Designing a nanobody against MoaE

The target is the molybdopterin biosynthesis protein MoaE from Aspergillaceae, possibly a single domain of it: MRVVEPPAGVRTALSKISSPNAGANILFLGTTRNSFEDRPVSTLSYTAYPPLALKTLSKIAEDAVTKHGLLGVVIGHRLGDVPIGESSIVIAVSAGHRGAAWRAGEEVLEECKEKAEIWKREVFVDGEGEWRANRDRDAEGKLKVVQG

The starting nanobody, numbered sequentially rather than by an antibody scheme, is: QVQLVESGGGSVQAGGSLRLSCAASGSTFGILAMGWFRQAPGKEREGVAALMTFAGYTYYANSVKGRFTVSLDNAKNTVYLQMNSLKPEDTALYYCAAMVTPADFGINPKNYDYWGQGTQVTVSA

Computed backbone of the complex, before any changes:
Amino acid sequence: MRVVEPPAGVRTALSKISSPNAGANILFLGTTRNSFEDRPVSTLSYTAYPPLALKTLSKIAEDAVTKHGLLGVVIGHRLGDVPIGESSIVIAVSAGHRGAAWRAGEEVLEECKEKAEIWKREVFVDGEGEWRANRDRDAEGKLKVVQG
Amino acid sequence: QVQLVESGGGSVQAGGSLRLSCAASGSTFGILAMGWFRQAPGKEREGVAALMTFAGYTYYANSVKGRFTVSLDNAKNTVYLQMNSLKPEDTALYYCAAMVTPADFGINPKNYDYWGQGTQVTVSA
């Protein structure tokens, strides 16, 4: 598991989580949309400090394996410019049965968004945005509080 | 977990220069950004400059662009604010702050978790 450019491909991620004991495999792809808050987007740009981000992503993966009994977990995040329609994040998990796989997949994604030290910047067709944290925001646009 | 100590403040005539320093200690590996803020008497604290420690991106308030430069010495865990062409309106108590919880990068004081004691800068006409 690692933060790389470009992210590991779908075939590679599925191969890495493969197990004869796995009855379920799930895959999530986060892709660049063509607009943000009704402003047209030309690309998303991502930055991170890879040693710190990799440490955080590794802990998320490790905790998910322990909590859900997963057979495999892959988290890949692309840095730099990610054009419209291209994937910035790939999450793949495998488990003995589908319930654990789905629950873990969703949890891993939410943990990555909340905790990973990765910033994004929209590059709009009419100007560029600011470096924003990747965490979920409340209705006022403020970052939700991270419990320590 | 993070301690910040500012130094380098003082009095200077308009047009002069000062360099502020902020030494960080404690859990410094986790510092994501460092920022400089200032507060003049009777005013709210405002952002001055910030630096993303791992990527080198910087952000400046419009009032200081071209005059102030923020920089980092990773070996010393020390961030600097070089202030040139100082004006009386730059007079304020200057604070160093550190971001350890991921938040939007910039000069919004609410996004910074640890703060120094401040160092006074006085610019006479």

All structures and effects on binding described here are computed predictions, not laboratory measurements.

The first candidate, F105S in the binder's CDR3, is disfavored by the calculation. Phe105 lies against the target's Trp131, and their backbones share a hydrogen bond. With serine, the nanobody can no longer be placed reliably. Serine keeps the backbone groups, so the missing ring is the likely problem, and the starting design remains the current lead.

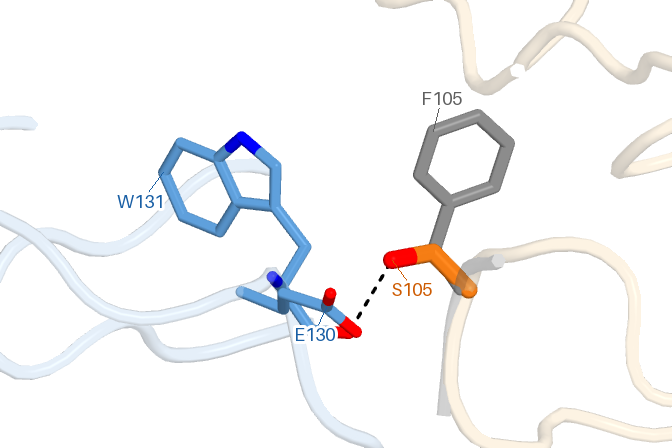
F105S near the target's Glu130 and Trp131, with the old side chain in gray, the new one in orange and target residues in blue. Only one of the repeated predictions is pictured each time, with dashes for its possible hydrogen bonds; the text goes by what most predictions agree on, which may be fewer bonds.

The calculation strongly disfavors the next candidate, F29I+F54L+D104W. In the current lead, Phe29 in CDR1 touches the target's Tyr49, Phe54 in CDR2 covers its Ala48, Tyr49 and Trp119, and Asp104 in CDR3 meets its Arg132 and hydrogen-bonds to its Ala133 backbone. The candidate has no dependable binding mode, so the blame cannot be divided among the substitutions.

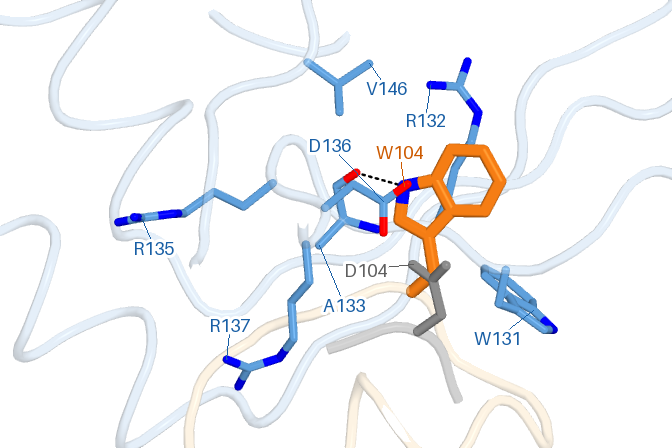
D104W among target residues including Arg132, Ala133, Arg135 and Arg137.

P102Q, in CDR3, is favored and becomes the current lead. Pro102 touches the target's Glu117, and its backbone hydrogen-bonds to the target's Arg135. Glutamine keeps both interactions, reaches Trp119 and Ala133, and adds a hydrogen bond to the backbone of Ile118. A longer side chain that can donate a hydrogen bond apparently uses space that proline leaves empty.

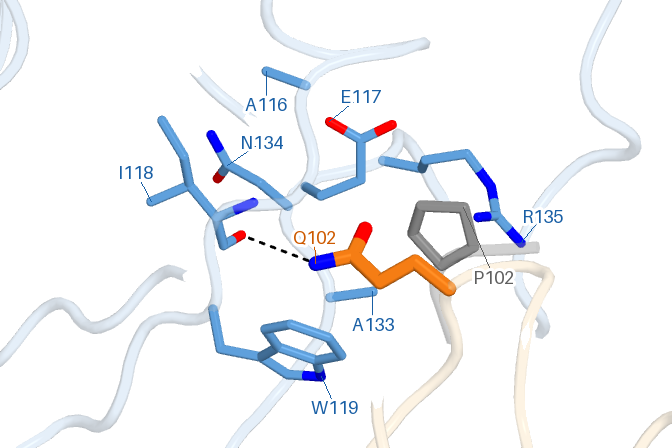
P102Q with the target's Glu117, Ile118, Trp119, Ala133 and Arg135.

With F105L, the calculation disfavors the change, and Phe105 stays. Leucine preserves the contact and the backbone hydrogen bond with the target's Trp131, and the binder's Tyr59 even gains a hydrogen bond to the target's Glu130. These contacts do not explain the decline, though a flat ring may fit against tryptophan better than a branched chain does.

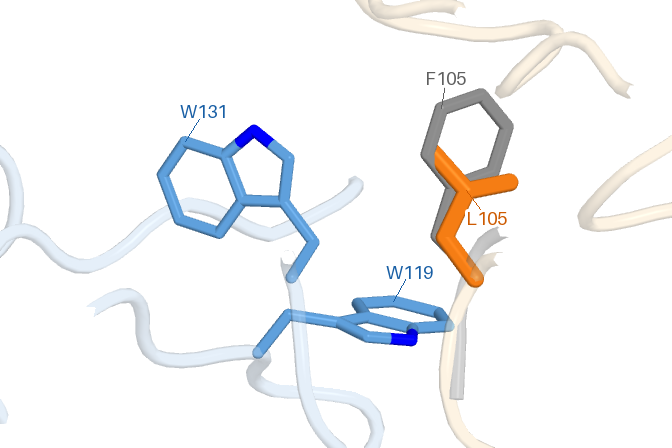
F105L beside the target's Trp119 and Trp131.

F29V makes little difference to the calculation and is not adopted. In the current lead, Phe29 rests against the target's Tyr49, Pro51 and Leu52. Valine gives up that packing, while its backbone forms a hydrogen bond to Tyr49. Either the new bond compensates or the ring contributes little.

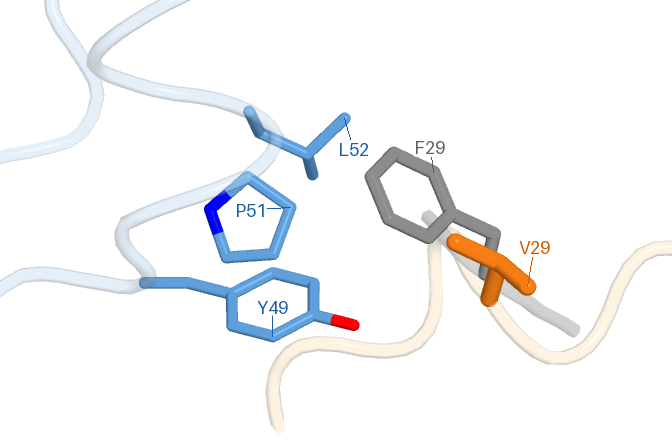
F29V with the target's Tyr49, Pro51 and Leu52.

Next comes M52N in CDR2, which is heavily disfavored. The binder's Met52 nestles against the target's Thr47, Trp119 and Trp131, and with asparagine no convincing complex emerges. A short, polar amide is probably a poor replacement for a flexible, hydrophobic chain next to these indole rings.

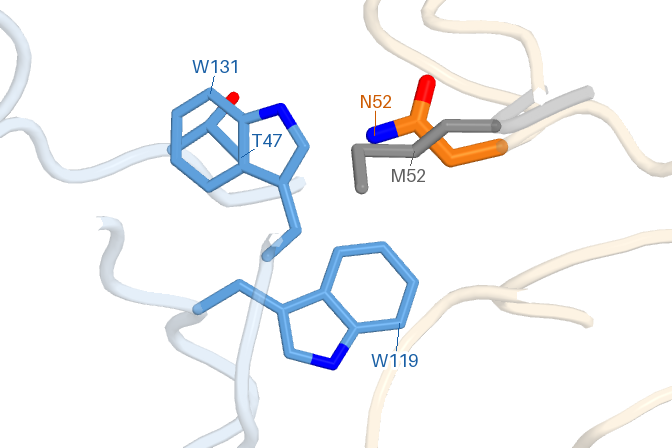
M52N with the target's Thr47, Trp119 and Trp131.

The calculation favors L32M in CDR1. Leu32 reaches only the target's Trp119 in the current lead, whereas methionine also touches its Leu52 and Glu117. Elsewhere, the binder's Tyr59 gains a hydrogen bond to the target's Glu130. The longer, unbranched chain seems better able to span this surface, and Met32 joins Gln102 in the current lead.

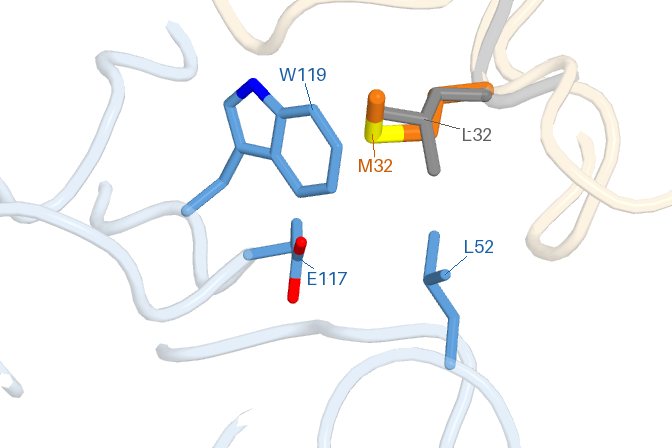
L32M with the target's Leu52, Glu117 and Trp119.

Tried in this new background, F105L is disfavored again. Leucine still holds the contact and backbone hydrogen bond with the target's Trp131, but this time the bond between the binder's Tyr59 and the target's Glu130 disappears. Since leucine fares worse whether that bond is gained or lost, the missing aromatic ring is the more consistent explanation.

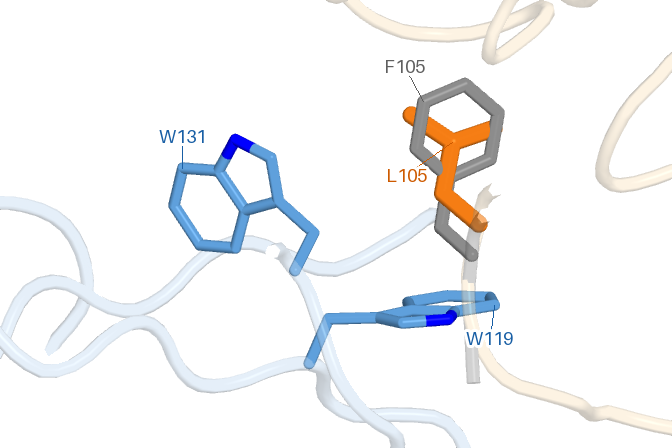
F105L next to the target's Trp119 and Trp131.

For F54Y the calculation is essentially indifferent, so the current lead stands. Phe54 touches the target's Thr47, Ala48, Tyr49 and Trp119, while tyrosine shifts to Tyr49 and Pro50. Other binder residues adjust: Phe29 trades its packing against Tyr49 for a backbone hydrogen bond, Met32 reaches Tyr49, Phe105 reaches Trp119, and Tyr59 lets go of Glu130. The gains and losses appear to cancel.

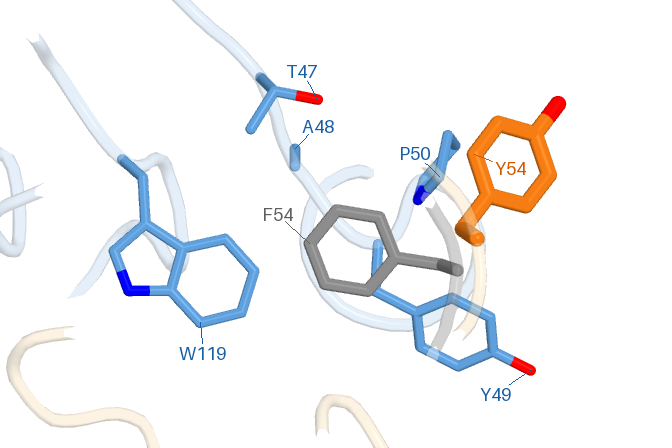
F54Y with the target's Thr47, Ala48, Tyr49, Pro50 and Trp119.

F29V+F54E+Q102W is favored by the calculation, and all three substitutions pass into the current lead. Val29 again exchanges packing for a backbone hydrogen bond to the target's Tyr49. Glu54 settles against Tyr49 and Pro50, as tyrosine did, and the binder's Met32 also reaches Tyr49.

The largest change in contacts is at binder position 102. Tryptophan keeps glutamine's hydrogen bonds to the target's Ile118 and Arg135, and it spreads across the target from Glu114 to Trp119 and from Ala133 to Arg135. A broad ring with its own hydrogen-bond donor plausibly suits this site, but the gain belongs to the combination, since no candidate isolates Q102W.

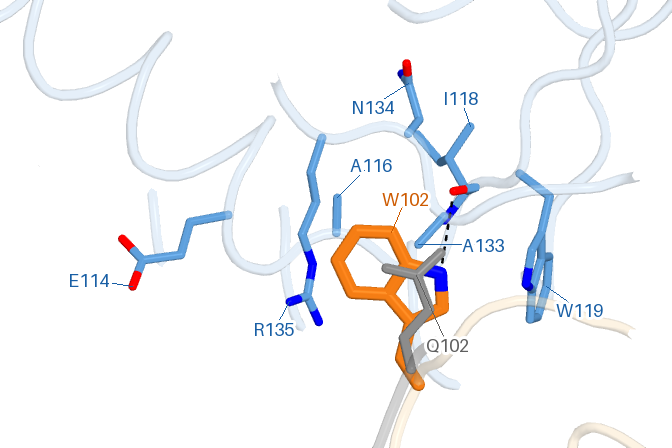
Q102W among target residues including Glu114, Ile118, Trp119, Ala133 and Arg135.

M32I+E54F+W102P is disfavored by a wide margin. Ile32 retains the target's Trp119 but loses Tyr49, Leu52 and Glu117. Phe54 returns to Ala48, Tyr49 and Trp119, while Pro102 only grazes the surface tryptophan covered and makes neither of its hydrogen bonds. The losses at binder positions 32 and 102 are likely causes, though their shares cannot be separated.

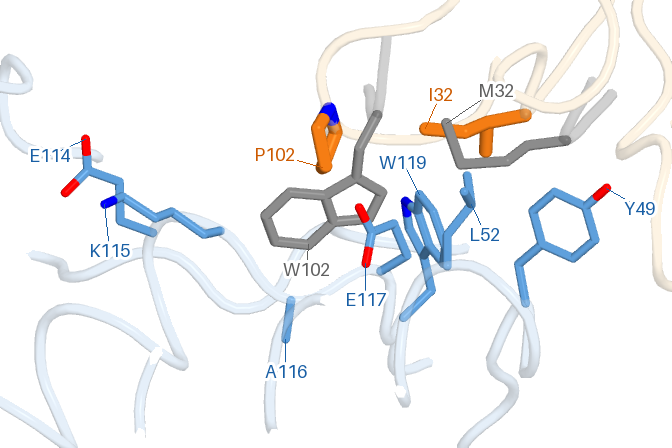
W102P and M32I with target residues including Tyr49, Leu52, Glu117 and Trp119.

Y57F, in CDR2, is neither favored nor disfavored, and Tyr57 is kept. Both rings sit against the target's Thr47 and Trp131, which suggests that the tyrosine hydroxyl adds little here.

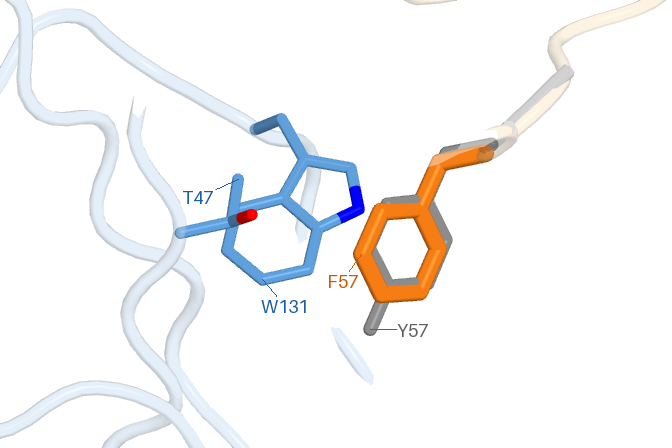
Y57F beside the target's Thr47 and Trp131.

The calculation sharply disfavors Y57F+Y59L+D104E. Phe57 keeps the target's Trp131 but leaves Thr47, and Leu59 scarcely reaches Glu130, with no hydroxyl to bond to it. Glu104 still touches Arg132 and bonds to the Ala133 backbone, but lacks the salt bridge that Asp104 makes with the target's Arg137 in the current lead.

The disturbance spreads through the binder's CDR3. Trp102 loses its bond to Ile118 and its contact with Asn134, and Phe105 loses its backbone bond to Trp131, although it now touches Trp119. Because Y57F is harmless alone, suspicion falls on Y59L, D104E or their combination with it.

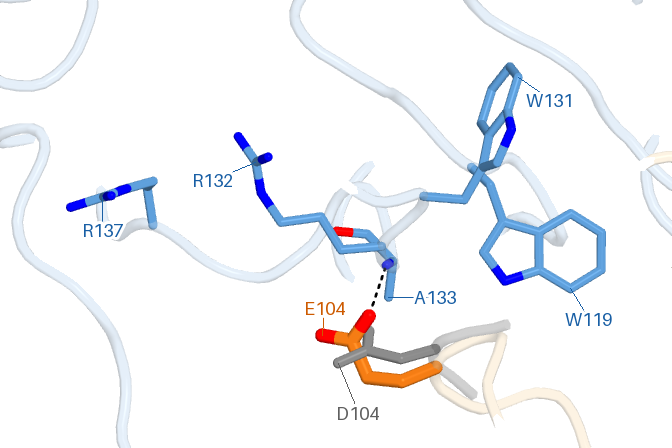
D104E with target residues including Arg132, Ala133 and Arg137.

G30S+Y57E+D104E is also strongly disfavored, and its position on the target is uncertain. It replaces a CDR1 glycine that only brushes the target's Tyr49 and Leu52, swaps the ring against Thr47 and Trp131 for a charge, and lengthens the acid that pairs with Arg137. D104E is common to this candidate and the previous one, which makes it suspect without proving it responsible.

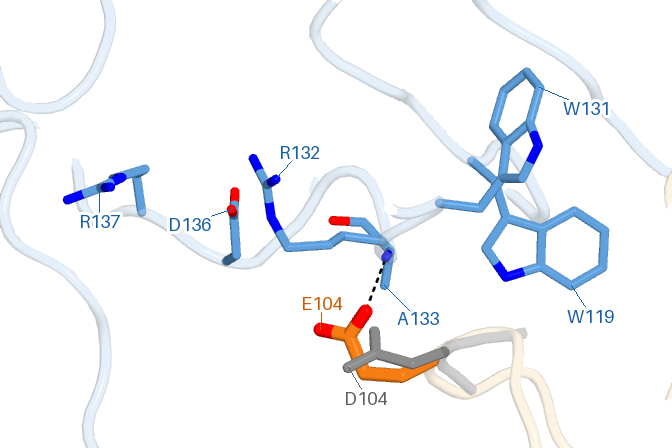
D104E near the target's Trp131, Arg132, Ala133 and Arg137.

W102F comes out about level in the calculation, leaving Trp102 in place. Phenylalanine keeps contact with the target's Glu117, Ile118, Trp119, Ala133 and Arg135, but loses tryptophan's hydrogen bonds and its wider reach. The binder's Phe105 meanwhile gains Trp119. Aromatic bulk in the middle of this site may therefore matter more than the hydrogen bonds.

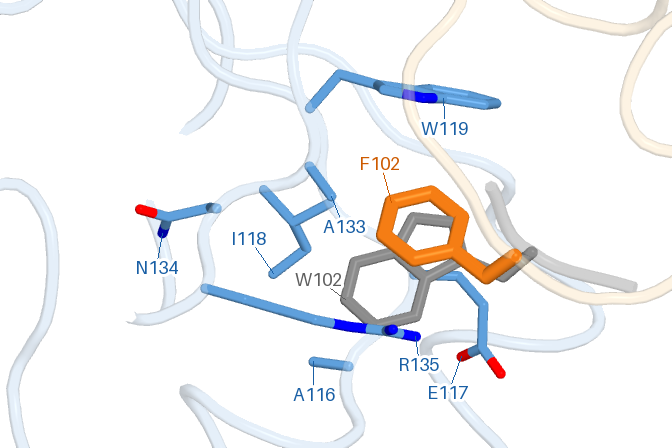
W102F with the target's Glu117, Ile118, Trp119, Ala133 and Arg135.

D104N is disfavored. Asparagine is close to aspartate in size and keeps both the contact with the target's Arg132 and the hydrogen bond to its Ala133 backbone. Being neutral, however, it cannot form the salt bridge with Arg137. This near match in shape suggests that the charge itself matters.

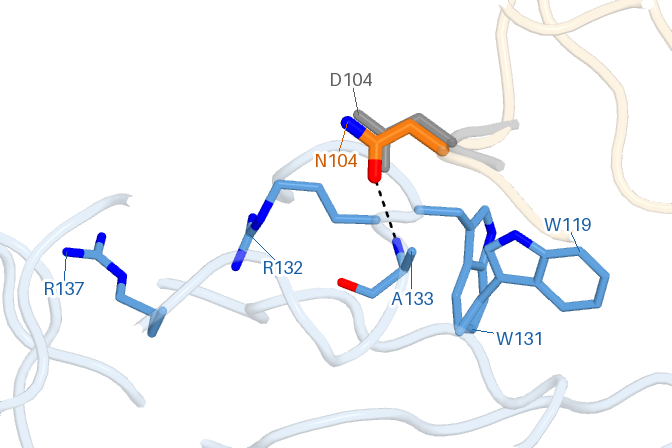
D104N with target residues including Arg132, Ala133 and Arg137.

The calculation comes down heavily against M52V. Valine makes no lasting contact with the target, where methionine touches Thr47, Trp119 and Trp131. The binder's Tyr59 also loses Glu130, and its Phe105 gains Trp119 but loses the backbone bond to Trp131. Taken with M52N, this implies that the position needs reach, and that hydrophobicity alone is not enough.

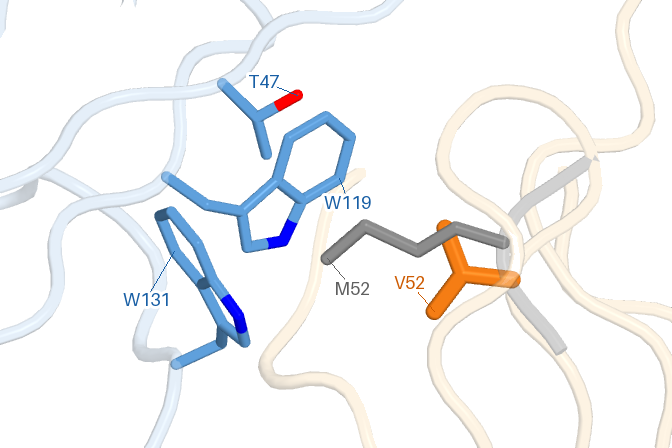
M52V beside the target's Thr47, Trp119 and Trp131.

Y57N is disfavored by the calculation. Asparagine only skims the target's Thr47 and Trp131, where tyrosine lies snugly. Since phenylalanine is tolerated at this position, the ring is probably what counts.

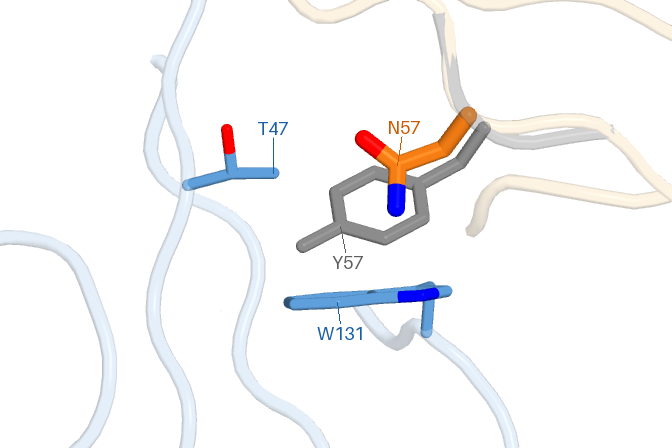
Y57N with the target's Thr47 and Trp131.

The best design overall carries F29V+L32M+F54E+P102W. It is strongly favored over the starting nanobody, and its interface is predicted with confidence. Its sequence is: QVQLVESGGGSVQAGGSLRLSCAASGSTVGIMAMGWFRQAPGKEREGVAALMTEAGYTYYANSVKGRFTVSLDNAKNTVYLQMNSLKPEDTALYYCAAMVTWADFGINPKNYDYWGQGTQVTVSA

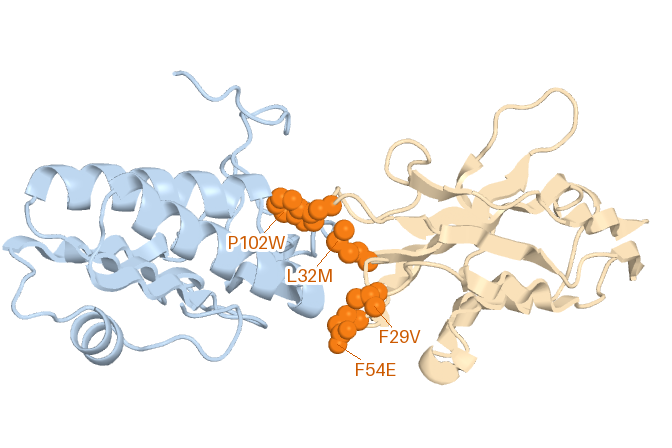
The whole final complex, with the target in pale blue, the binder in pale orange and side chains that differ from the start as orange spheres.

Against MoaE, the predictions favor a binder that surrounds the target's Trp119 and Trp131 with long hydrophobic and aromatic side chains. That means methionine at binder positions 32 and 52, tyrosine or phenylalanine at 57, and phenylalanine at 105. Position 102 does best in designs with a large aromatic, either tryptophan or phenylalanine, lying between the target's segments around Glu117 and Ala133.

Polar contacts complete the modelled interface. Binder position 104 prefers aspartate, paired with the target's Arg137, and the binder's Tyr59 bonds to the target's Glu130, though its contribution is never tested alone. Backbone hydrogen bonds run from binder residues Val29 and Ile31 to the target's Tyr49, from Ala103 to Trp119, and from Phe105 to Trp131. Binder positions 29 and 54 appear more forgiving of different side chains.

The predictions argue against short side chains at binder position 52, giving up the ring at 57 or 105, and removing the charge at 104. Returning to proline at 102 or lengthening the acid at 104 also looks risky, although the evidence against glutamate comes only from combined substitutions.